User: The target is a transcriptional regulator from Bacteroidota, possibly a single domain of it.

Target sequence: MSIKEKYFKLFRENNGRLSETELGEKLGLDETETHRIIAQLLTEYKIEYKQNKACDYSLFKPPKPRRKNDKY

Starting antibody Fv, numbered sequentially along each chain: VH: EVQLVQSGAEVKKPGSSVKVSCKASGGTISDFAISWVRQAPGQGLEWMGGYLPSIGRTNYAQKFQGRVTITADESTSTAYMELSSLRSEDTAVYYCAREAPSKILGELIPIFGFAYWGQGTLVTVSS VL: DIQMTQSPSSLSASVGDRVTITCRASQSVLFLLNWYQQKPGKAPKLLIYDYKFRPSGVPSRFSGSGSGTDFTLTISSLQPEDFATYYCQQSLSGIYTFGQGTKLEIK

Backbone model:
């Protein structure tokens, strides 16, 4: 499991209890390395900048598609 | 070390298309974003679009949406940019650019900045 | 697309001066802001990534700061080889945009 995948798994389980930097520290990452992981997760639409307790990021929540009661 | 080598200069007429190639020499273009950036004479840099292998998508700047097509051939380590319906204001140097890797605990993760650039391809659009 | 506005468009300075260049984004780009140096006839060179980090080989006189919408590139003691044009660039969400550039001339 890649370090990005390990970080994201921990990020999901943490649910904002610790900051993104504190989560990085649990994996032995410094601030620079954590920022790189966060940047990658942002561009992959796995997280978004939305504060969740101590963390500045939340799981990405795509907007619900507009519907006309049927997709046709 | 990765080098990006682009196809040669081109002279085109208005209304035609141009296709510029960018070959990764000494490496591959897999797993990292590759982008196309142009610069008109005396002007600034314009990002045109880029292919993101991690999500399998090509993104385009709004200005170029519908006129530019960015593709890649991984078997030859070559990216392509095709710009259609050329006009004189499309006269520019066209660069390909690629993110550099950063090592994080022994794994290569892209830096979201363009550390590798091709030499540029001058495209001149004139009658 | 996020718009990037640099200030000033050009400036002149002497060797040894402290120089600052600013970049403003039309909306927050978080920390995802890069700086490039370009000399005439050459491709741009990555100078700063993720607002404050220097790639290997970039002199320590170059530093970046800021966050969100407002960013600054600082050259602490200008050298003759720093004559160039500087660009900021945001990389949020895989849509990249450059500022219009700042031309730095040495007196």
């Amino acid at each position: 499991m890649s370090i990005k995948e390990k970080y994201f798994k921990l990020f999901r389980e943490n649910n904002g209890r610790l900051s993104e930097t504190e989560l990085g520290e649990k994996l032995g990452l410094d601030e620079t390395e954590t920022h790189r992981i966060i940047a990658q997760l942002l561009t992959e639409y796995k997280i978004e900048y939305k504060q969740n307790k101590a963390c500045d990021y939340s799981l990405f929540k795509p907007p619900k598609p507009r519907r006309k009661n049927d997709k046709y | 070390e990765v080098q990006l080598v682009q196809s040669g200069a081109e002279v085109k007429k208005p209304g035609s298309s141009v296709k510029v190639s960018c070959k990764a020499s000494g490496g591959t273009i897999s797993d990292f974003a590759i982008s196309w950036v142009r610069q008109a004479p005396g002007q600034g840099l314009e990002w045109m679009g880029g292919y993101l292998p991690s999500i399998g998508r090509t993104n385009y700047a709004q200005k170029f949406q519908g006129r530019v097509t960015i593709t890649a051939d991984e078997s030859t380590s070559t990216a392509y940019m095709e710009l259609s319906s050329l006009r004189s204001e499309d006269t520019a140097v066209y660069y390909c650019a690629r993110e550099a890797p950063s090592k994080i605990l022994g794994e290569l993760i892209p830096i979201f900045g363009f550390a590798y650039w091709g030499q540029g391809t001058l495209v001149t659009v004139s009658s | 697309d996020i718009q990037m506005t640099q200030s000033p468009s050009s400036l002149s300075a002497s060797v040894g001066d402290r120089v600052t260049i600013t970049c403003r984004a039309s909306q927050s780009v978080l920390f995802l802001l890069n700086w490039y140096q370009q000399k005439p006839g050459k491709a741009p060179k990555l100078l700063i990534y993720d607002y404050k980090f220097r790639p290997s080989g970039v002199p320590s006189r170059f530093s970046g700061s800021g966050s969100g919408t407002d960013f600054t590139l600082t050259i602490s003691s200008l050298q003759p080889e720093d004559f160039a044009t500087y660009y900021c660039q945001q990389s949020l969400s895989g849509i990249y945009t450059f500022g219009q550039g700042t031309k730095l001339e040495i007196k």

Model: All structures and binding effects discussed here are computed predictions, and none come from measurements.

User: What does the first step, VH I104N in CDR-H3, do?

Model: It underperforms the starting design in silico. The mutation swaps a hydrophobic side chain for a polar amide, but neither version has a reliable pose, so contacts cannot explain the drop.

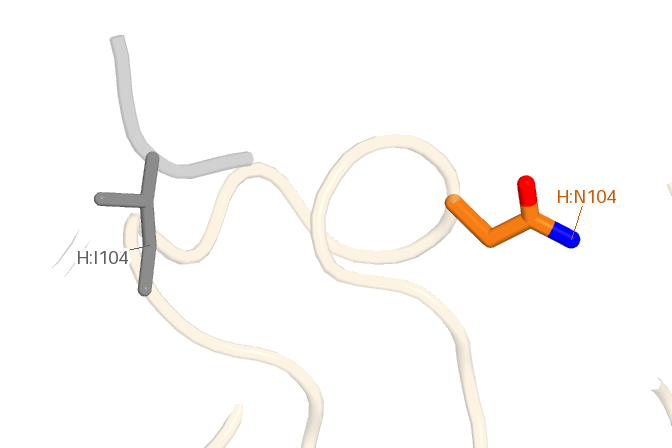
VH I104N, with the old binder overlaid on the new pose; close-ups show old side chains gray, new ones orange and target residues blue, though none is near enough here. These views use one predicted model apiece and draw its polar contacts as dashes; some don't hold up in repeat predictions, and the text doesn't count them.

User: And VH I109L, in the same loop?

Model: This is predicted to stabilize the complex and becomes the best design so far. A pose now emerges, with Leu109 grazing the target's helical Ile3, Ile37 and Gln40. Leucine is similarly hydrophobic but branches farther from the backbone, which may fit this surface better.

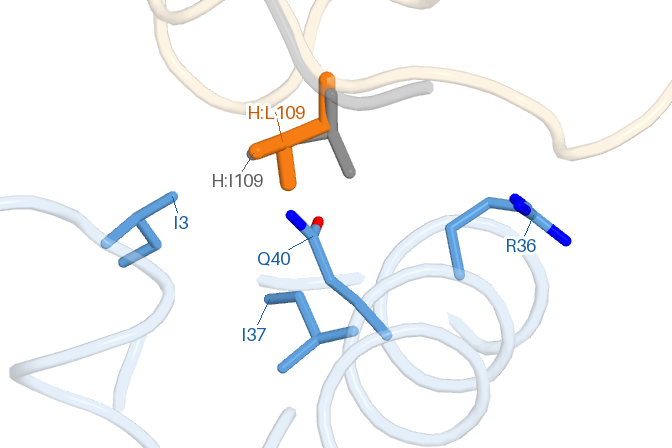
VH I109L with target Ile3, Arg36, Ile37 and Gln40.

User: What about VL D50K/K52H/S91N?

Model: It falls far short of the best design so far in silico, with no dependable pose. VL Asp50 lay lightly against target Arg36 and VL Lys52 against target Glu31, while VL Ser91 had no consistent partner. Disrupting both opposite-charge pairings could be costly, though no mutation is isolated.

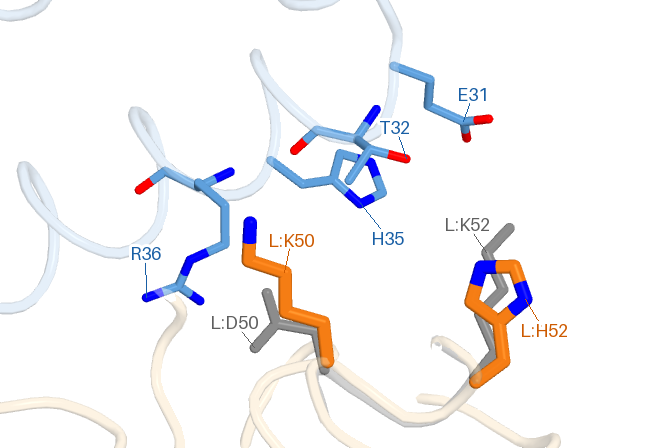
VL D50K/K52H overlaid on the earlier pose, with target Glu31, Thr32, His35 and Arg36.

User: How does VH S54R fare?

Model: It is predicted to destabilize the complex. Ser54, in CDR-H2, rested against target Glu44, and with arginine the pose becomes uncertain. An acidic neighbor might seem to invite arginine, but the long side chain may not fit.

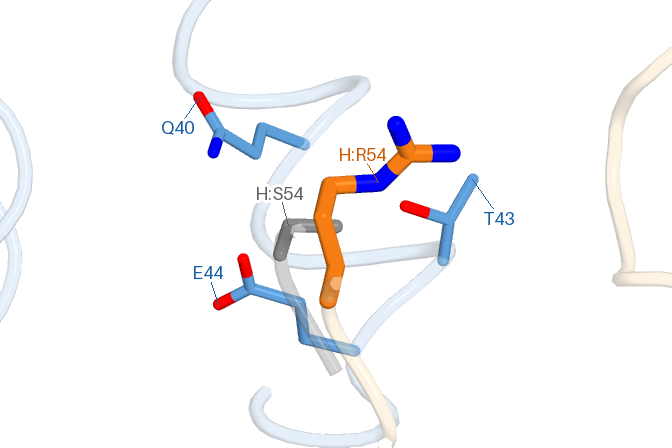
VH S54R with target Gln40, Thr43 and Glu44.

User: And VH S54V with VL F31W/G94A?

Model: The trio underperforms badly in silico and has no clear pose. Previously, VH Ser54 met target Glu44, VL Phe31 lay on target His35, Ile38 and Ala39, and VL Gly94 brushed target Thr43. All three substitutions add bulk, so crowding is plausible.

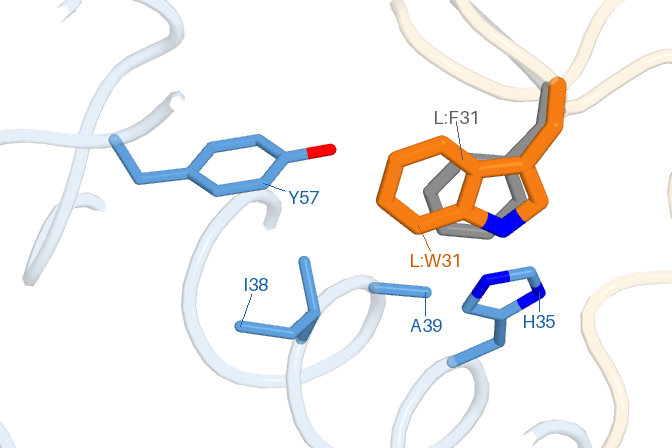
VL F31W with target His35, Ile38, Ala39 and Tyr57.

User: What happens with VH A33P/L52I/I104V?

Model: It is predicted to stabilize the complex greatly and is carried forward. VH Ile52 sits against target Thr43, which leucine only grazed. VH Val104 keeps target Ile3, Glu33 and Arg36 and adds Ile37, while position 33 has no steady contact before or after.

Elsewhere, VH Ser54 gains hydrogen bonds to target Gln40 and Glu44, and VH Leu109 settles against target Arg36. The loops seem to seat better together, but the credit cannot be divided.

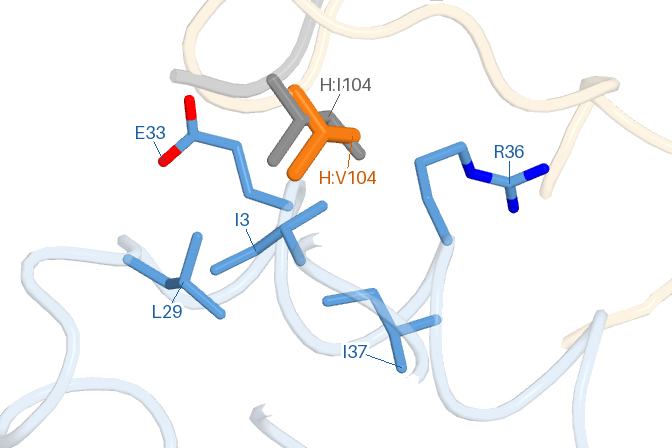
VH I104V with target Ile3, Leu29, Glu33, Arg36 and Ile37.

User: How about VH I55Y/N59W with VL F53H?

Model: Strong destabilization is predicted, and the pose is no longer reliable. VH Ile55 had leaned on target Glu44, VH Asn59 had skimmed target Tyr45, and VL Phe53 had covered target Thr32. The added rings may crowd CDR-H2, or histidine may pack less well than phenylalanine.

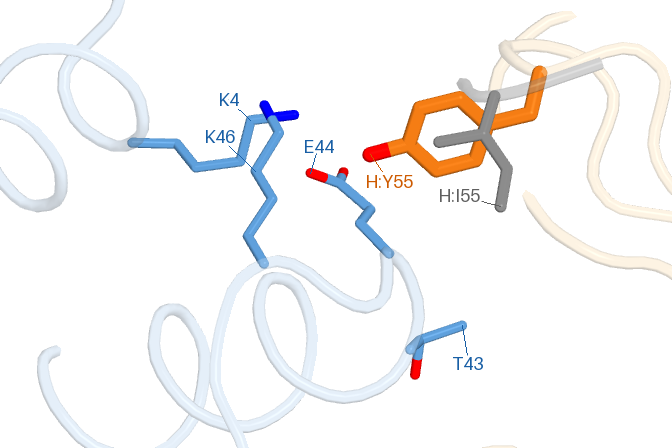
VH I55Y with target Lys4, Thr43, Glu44 and Lys46.

User: What does VH R57K/K103R/F112L do?

Model: It underperforms by a wide margin in silico. VH Lys57 loses arginine's packing on target Tyr45, and VH Arg103 only brushes target Glu33, as lysine did. VH Leu112 keeps target Ala39 but gives up Gln40 and Thr43.

Several gains from step 6 also vanish, including VH Ser54's bond to target Gln40. Chemically similar replacements can still shrink an interface.

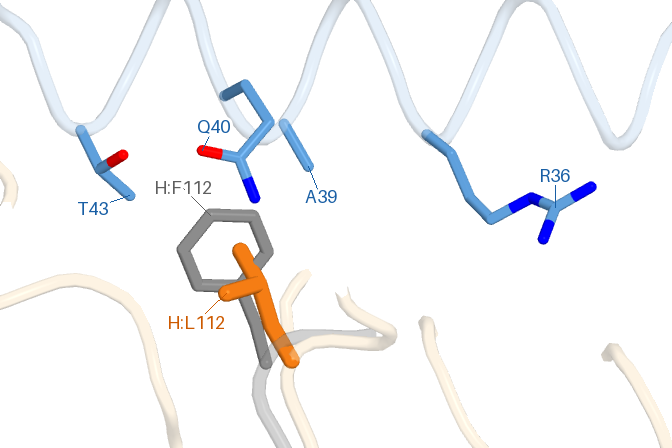
VH F112L with target Arg36, Ala39, Gln40 and Thr43.

User: And VH S102G/F112L with VL F53Y?

Model: This is predicted to destabilize the complex severely, leaving no trustworthy pose. VH Ser102 had been just touching target Arg36, VH Phe112 spanned target Ala39, Gln40 and Thr43, and VL Phe53 met target Thr32. F112L recurs from the previous step, which makes it suspect without isolating it.

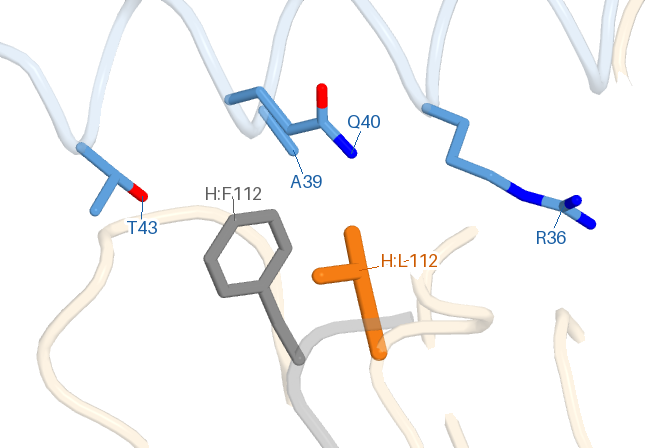
VH F112L beside target Arg36, Ala39, Gln40 and Thr43.

User: What about VH L105I/L109S with VL L32I?

Model: In silico it underperforms heavily, and its placement is uncertain. VH Leu105 had covered target Ile3 and Leu29, VH Leu109 target Arg36 and Ile37, and VL Leu32 had grazed target Ala39 and Leu42. Serine at 109 removes hydrophobic surface, one possible cause among the three.

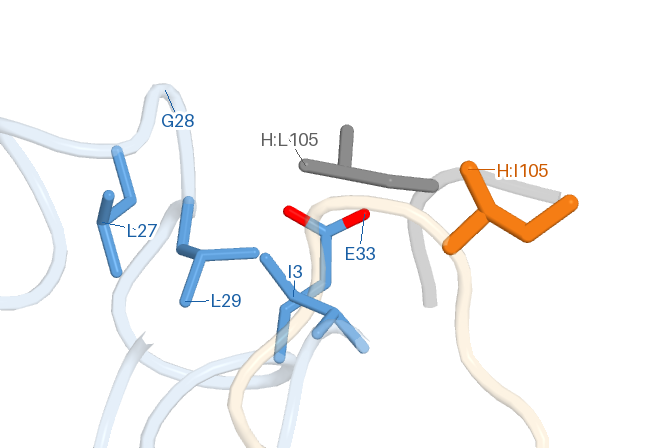
VH L105I overlaid on the earlier pose, with target Ile3, Leu27, Gly28, Leu29 and Glu33.

User: How does VH I52Y/F112E with VL S93Q fare?

Model: It outperforms the best design so far in silico and takes its place. VH Glu112 keeps target Ala39 and trades phenylalanine's other packing for a salt bridge to target Arg36 and a hydrogen bond to Gln40. VL Gln93 retains serine's backbone bond to target Tyr45, now packs against it, and hydrogen-bonds to the backbone of target Ile47. VH Tyr52 stays on target Thr43.

Some contacts go, including VH Ser54's bond to target Gln40, while VH Leu109 reaches target Lys4. The new polar pairings plausibly drive the gain, though none is isolated.

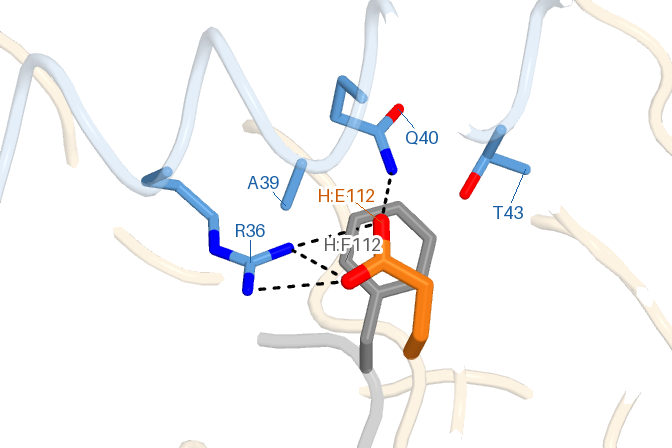
VH F112E with target Arg36, Ala39, Gln40 and Thr43.

User: And VH L105S?

Model: Predicted stability is essentially unchanged, so leucine stays. Ser105 keeps target Ile3, loses Leu29 and forms a backbone hydrogen bond to Glu33, while VH Leu109 leaves target Lys4. Polar contact may offset the lost packing.

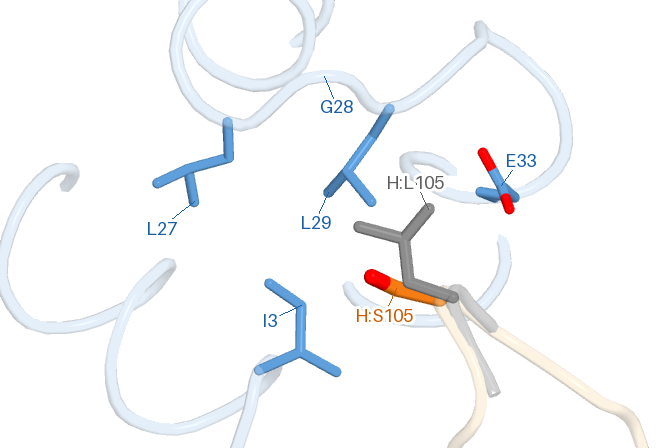
VH L105S with target Ile3, Leu27, Gly28, Leu29 and Glu33.

User: What happens with VH P110S and VL L30S/P55L?

Model: The combination is predicted to destabilize the complex. VH Ser110 preserves the backbone bonds to target Arg36 and Gln40 but loses proline's packing on Gln40, and VH Glu112's bond to that residue goes too. VL Ser30 stays on target Tyr49 and adds a hydrogen bond to Tyr57; VL position 55 has no steady contact either way. The losses around target Gln40 may outweigh the additions.

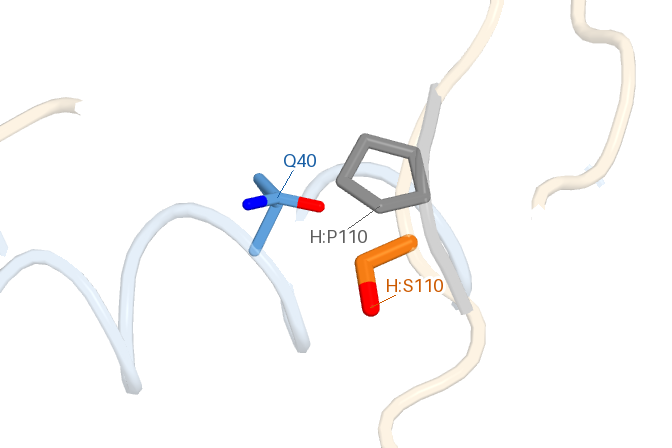
VH P110S with target Gln40.

User: What about VH L105R/P110S with VL L30S?

Model: This roughly ties the best design so far in silico and is not kept. VH Arg105 retains target Ile3 and Leu29, adding a salt bridge to Glu33 and a hydrogen bond to Gly28's backbone. The serines behave much as before, though VH Ser110 adds a hydrogen bond to target Gln40.

However, VH Ser54 loses its bond to target Glu44, and VH Val104 and Ile111 lose some packing. Arg105 may be compensating, but VL P55L is also absent, so the comparison with step 13 is ambiguous.

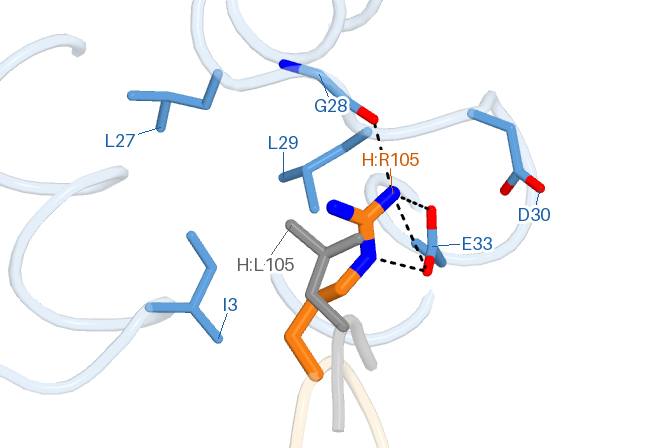
VH L105R with target Ile3, Leu27, Gly28, Leu29, Asp30 and Glu33.

User: And VH S54R/E107P with VL G94P?

Model: A large destabilization is predicted, with no reliable pose. VH Ser54 had bonded to target Glu44, VH Glu107 had packed on target Ser2 and Ile3 and bonded to Ile3's backbone, and VL Gly94 had brushed target Thr43. S54R already underperformed alone, and the prolines may also distort their loops.

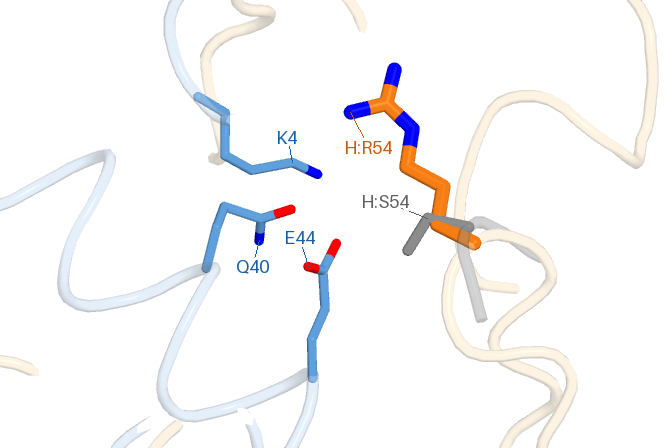
VH S54R overlaid on the earlier pose, with target Lys4, Gln40 and Glu44.

User: What does VL G94P do alone?

Model: It underperforms sharply in silico. Pro94 presses on target Thr43, which glycine hardly touched, but VH Tyr52 loses that same residue. VH Val104 and Leu109 also lose target Arg36 and Lys4, respectively, despite small gains elsewhere. Position 94 may need glycine's small size or backbone freedom.

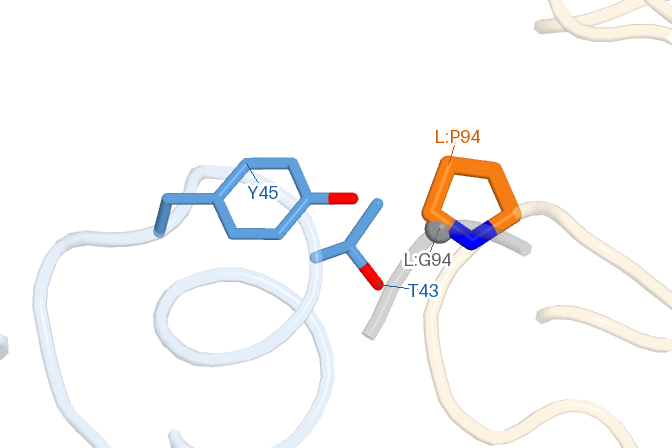
VL G94P with target Thr43 and Tyr45.

User: How about VH S54G/S102W with VL L30Y?

Model: These are predicted to destabilize the complex greatly, and no clear pose remains. VH Gly54 lacks the hydroxyl available for bonding to target Glu44. Large rings replace VH Ser102, near target Arg36, and VL Leu30, on target Tyr49, so crowding could contribute.

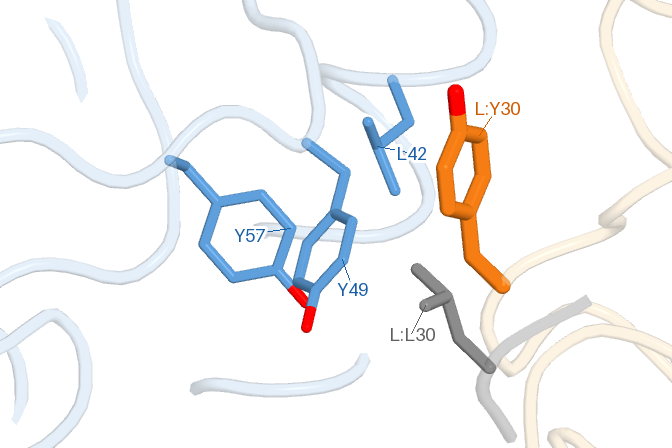
VL L30Y with target Leu42, Tyr49 and Tyr57.

User: And VH L109E/P110I with VL G94H?

Model: The variant underperforms drastically in silico, without a dependable pose. VH Leu109 had packed on target Lys4, Arg36 and Ile37, VH Pro110 had bonded through its backbone to target Arg36 and Gln40, and VL Gly94 had skimmed target Thr43. Placing a charge beside target Ile37, reshaping CDR-H3 or enlarging VL position 94 could each be responsible.

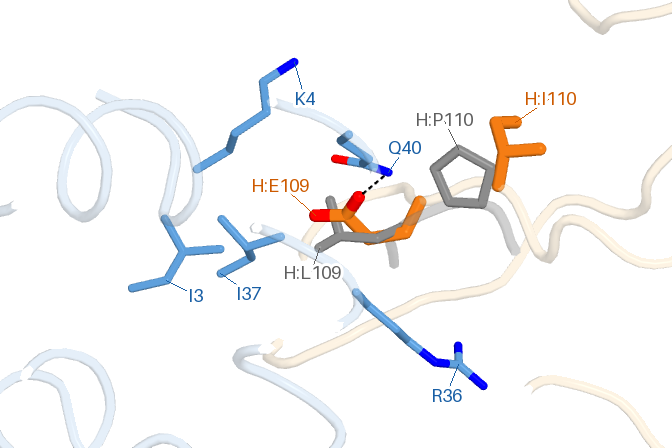
VH L109E/P110I with target Ile3, Lys4, Arg36, Ile37 and Gln40.

User: Which design is best overall, and what does this target want?

Model: The design from step 11, carrying VH A33P/L52Y/I104V/I109L/F112E and VL S93Q. It far outperforms the start in silico and has a confidently modelled interface.

Final sequence: VH: EVQLVQSGAEVKKPGSSVKVSCKASGGTISDFPISWVRQAPGQGLEWMGGYYPSIGRTNYAQKFQGRVTITADESTSTAYMELSSLRSEDTAVYYCAREAPSKVLGELLPIEGFAYWGQGTLVTVSS VL: DIQMTQSPSSLSASVGDRVTITCRASQSVLFLLNWYQQKPGKAPKLLIYDYKFRPSGVPSRFSGSGSGTDFTLTISSLQPEDFATYYCQQSLQGIYTFGQGTKLEIK

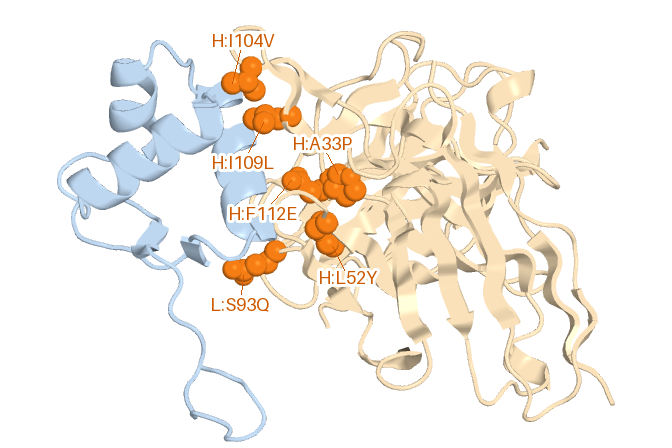
The final complex, with the target pale blue, the binder pale orange and side chains that differ from the start as orange spheres.

The predictions favor a CDR-H3 that lies against the target's helices, with aliphatic VH Val104 and Leu109 on target Arg36 and Ile37. VH Pro110 bonds through its backbone to target Arg36 and Gln40, and acidic VH Glu112 and VL Asp50 both pair with Arg36. VH position 105 appears more tolerant.

Around that core, they favor small, polar VH Ser54 at target Glu44, VH Tyr52 on target Thr43, and VH Arg57 and VL Gln93 at target Tyr45. Hydrophobic VL Leu30, Phe31 and Phe53 cover target Tyr49, His35 and Thr32, respectively.

The clearest things to avoid are arginine at VH 54 and proline at VL 94. Less certainly, since these came in combinations, the predictions disfavor polar residues at VH 109, leucine at VH 112, a positive charge at VL 50, and bulkier rings around the interface.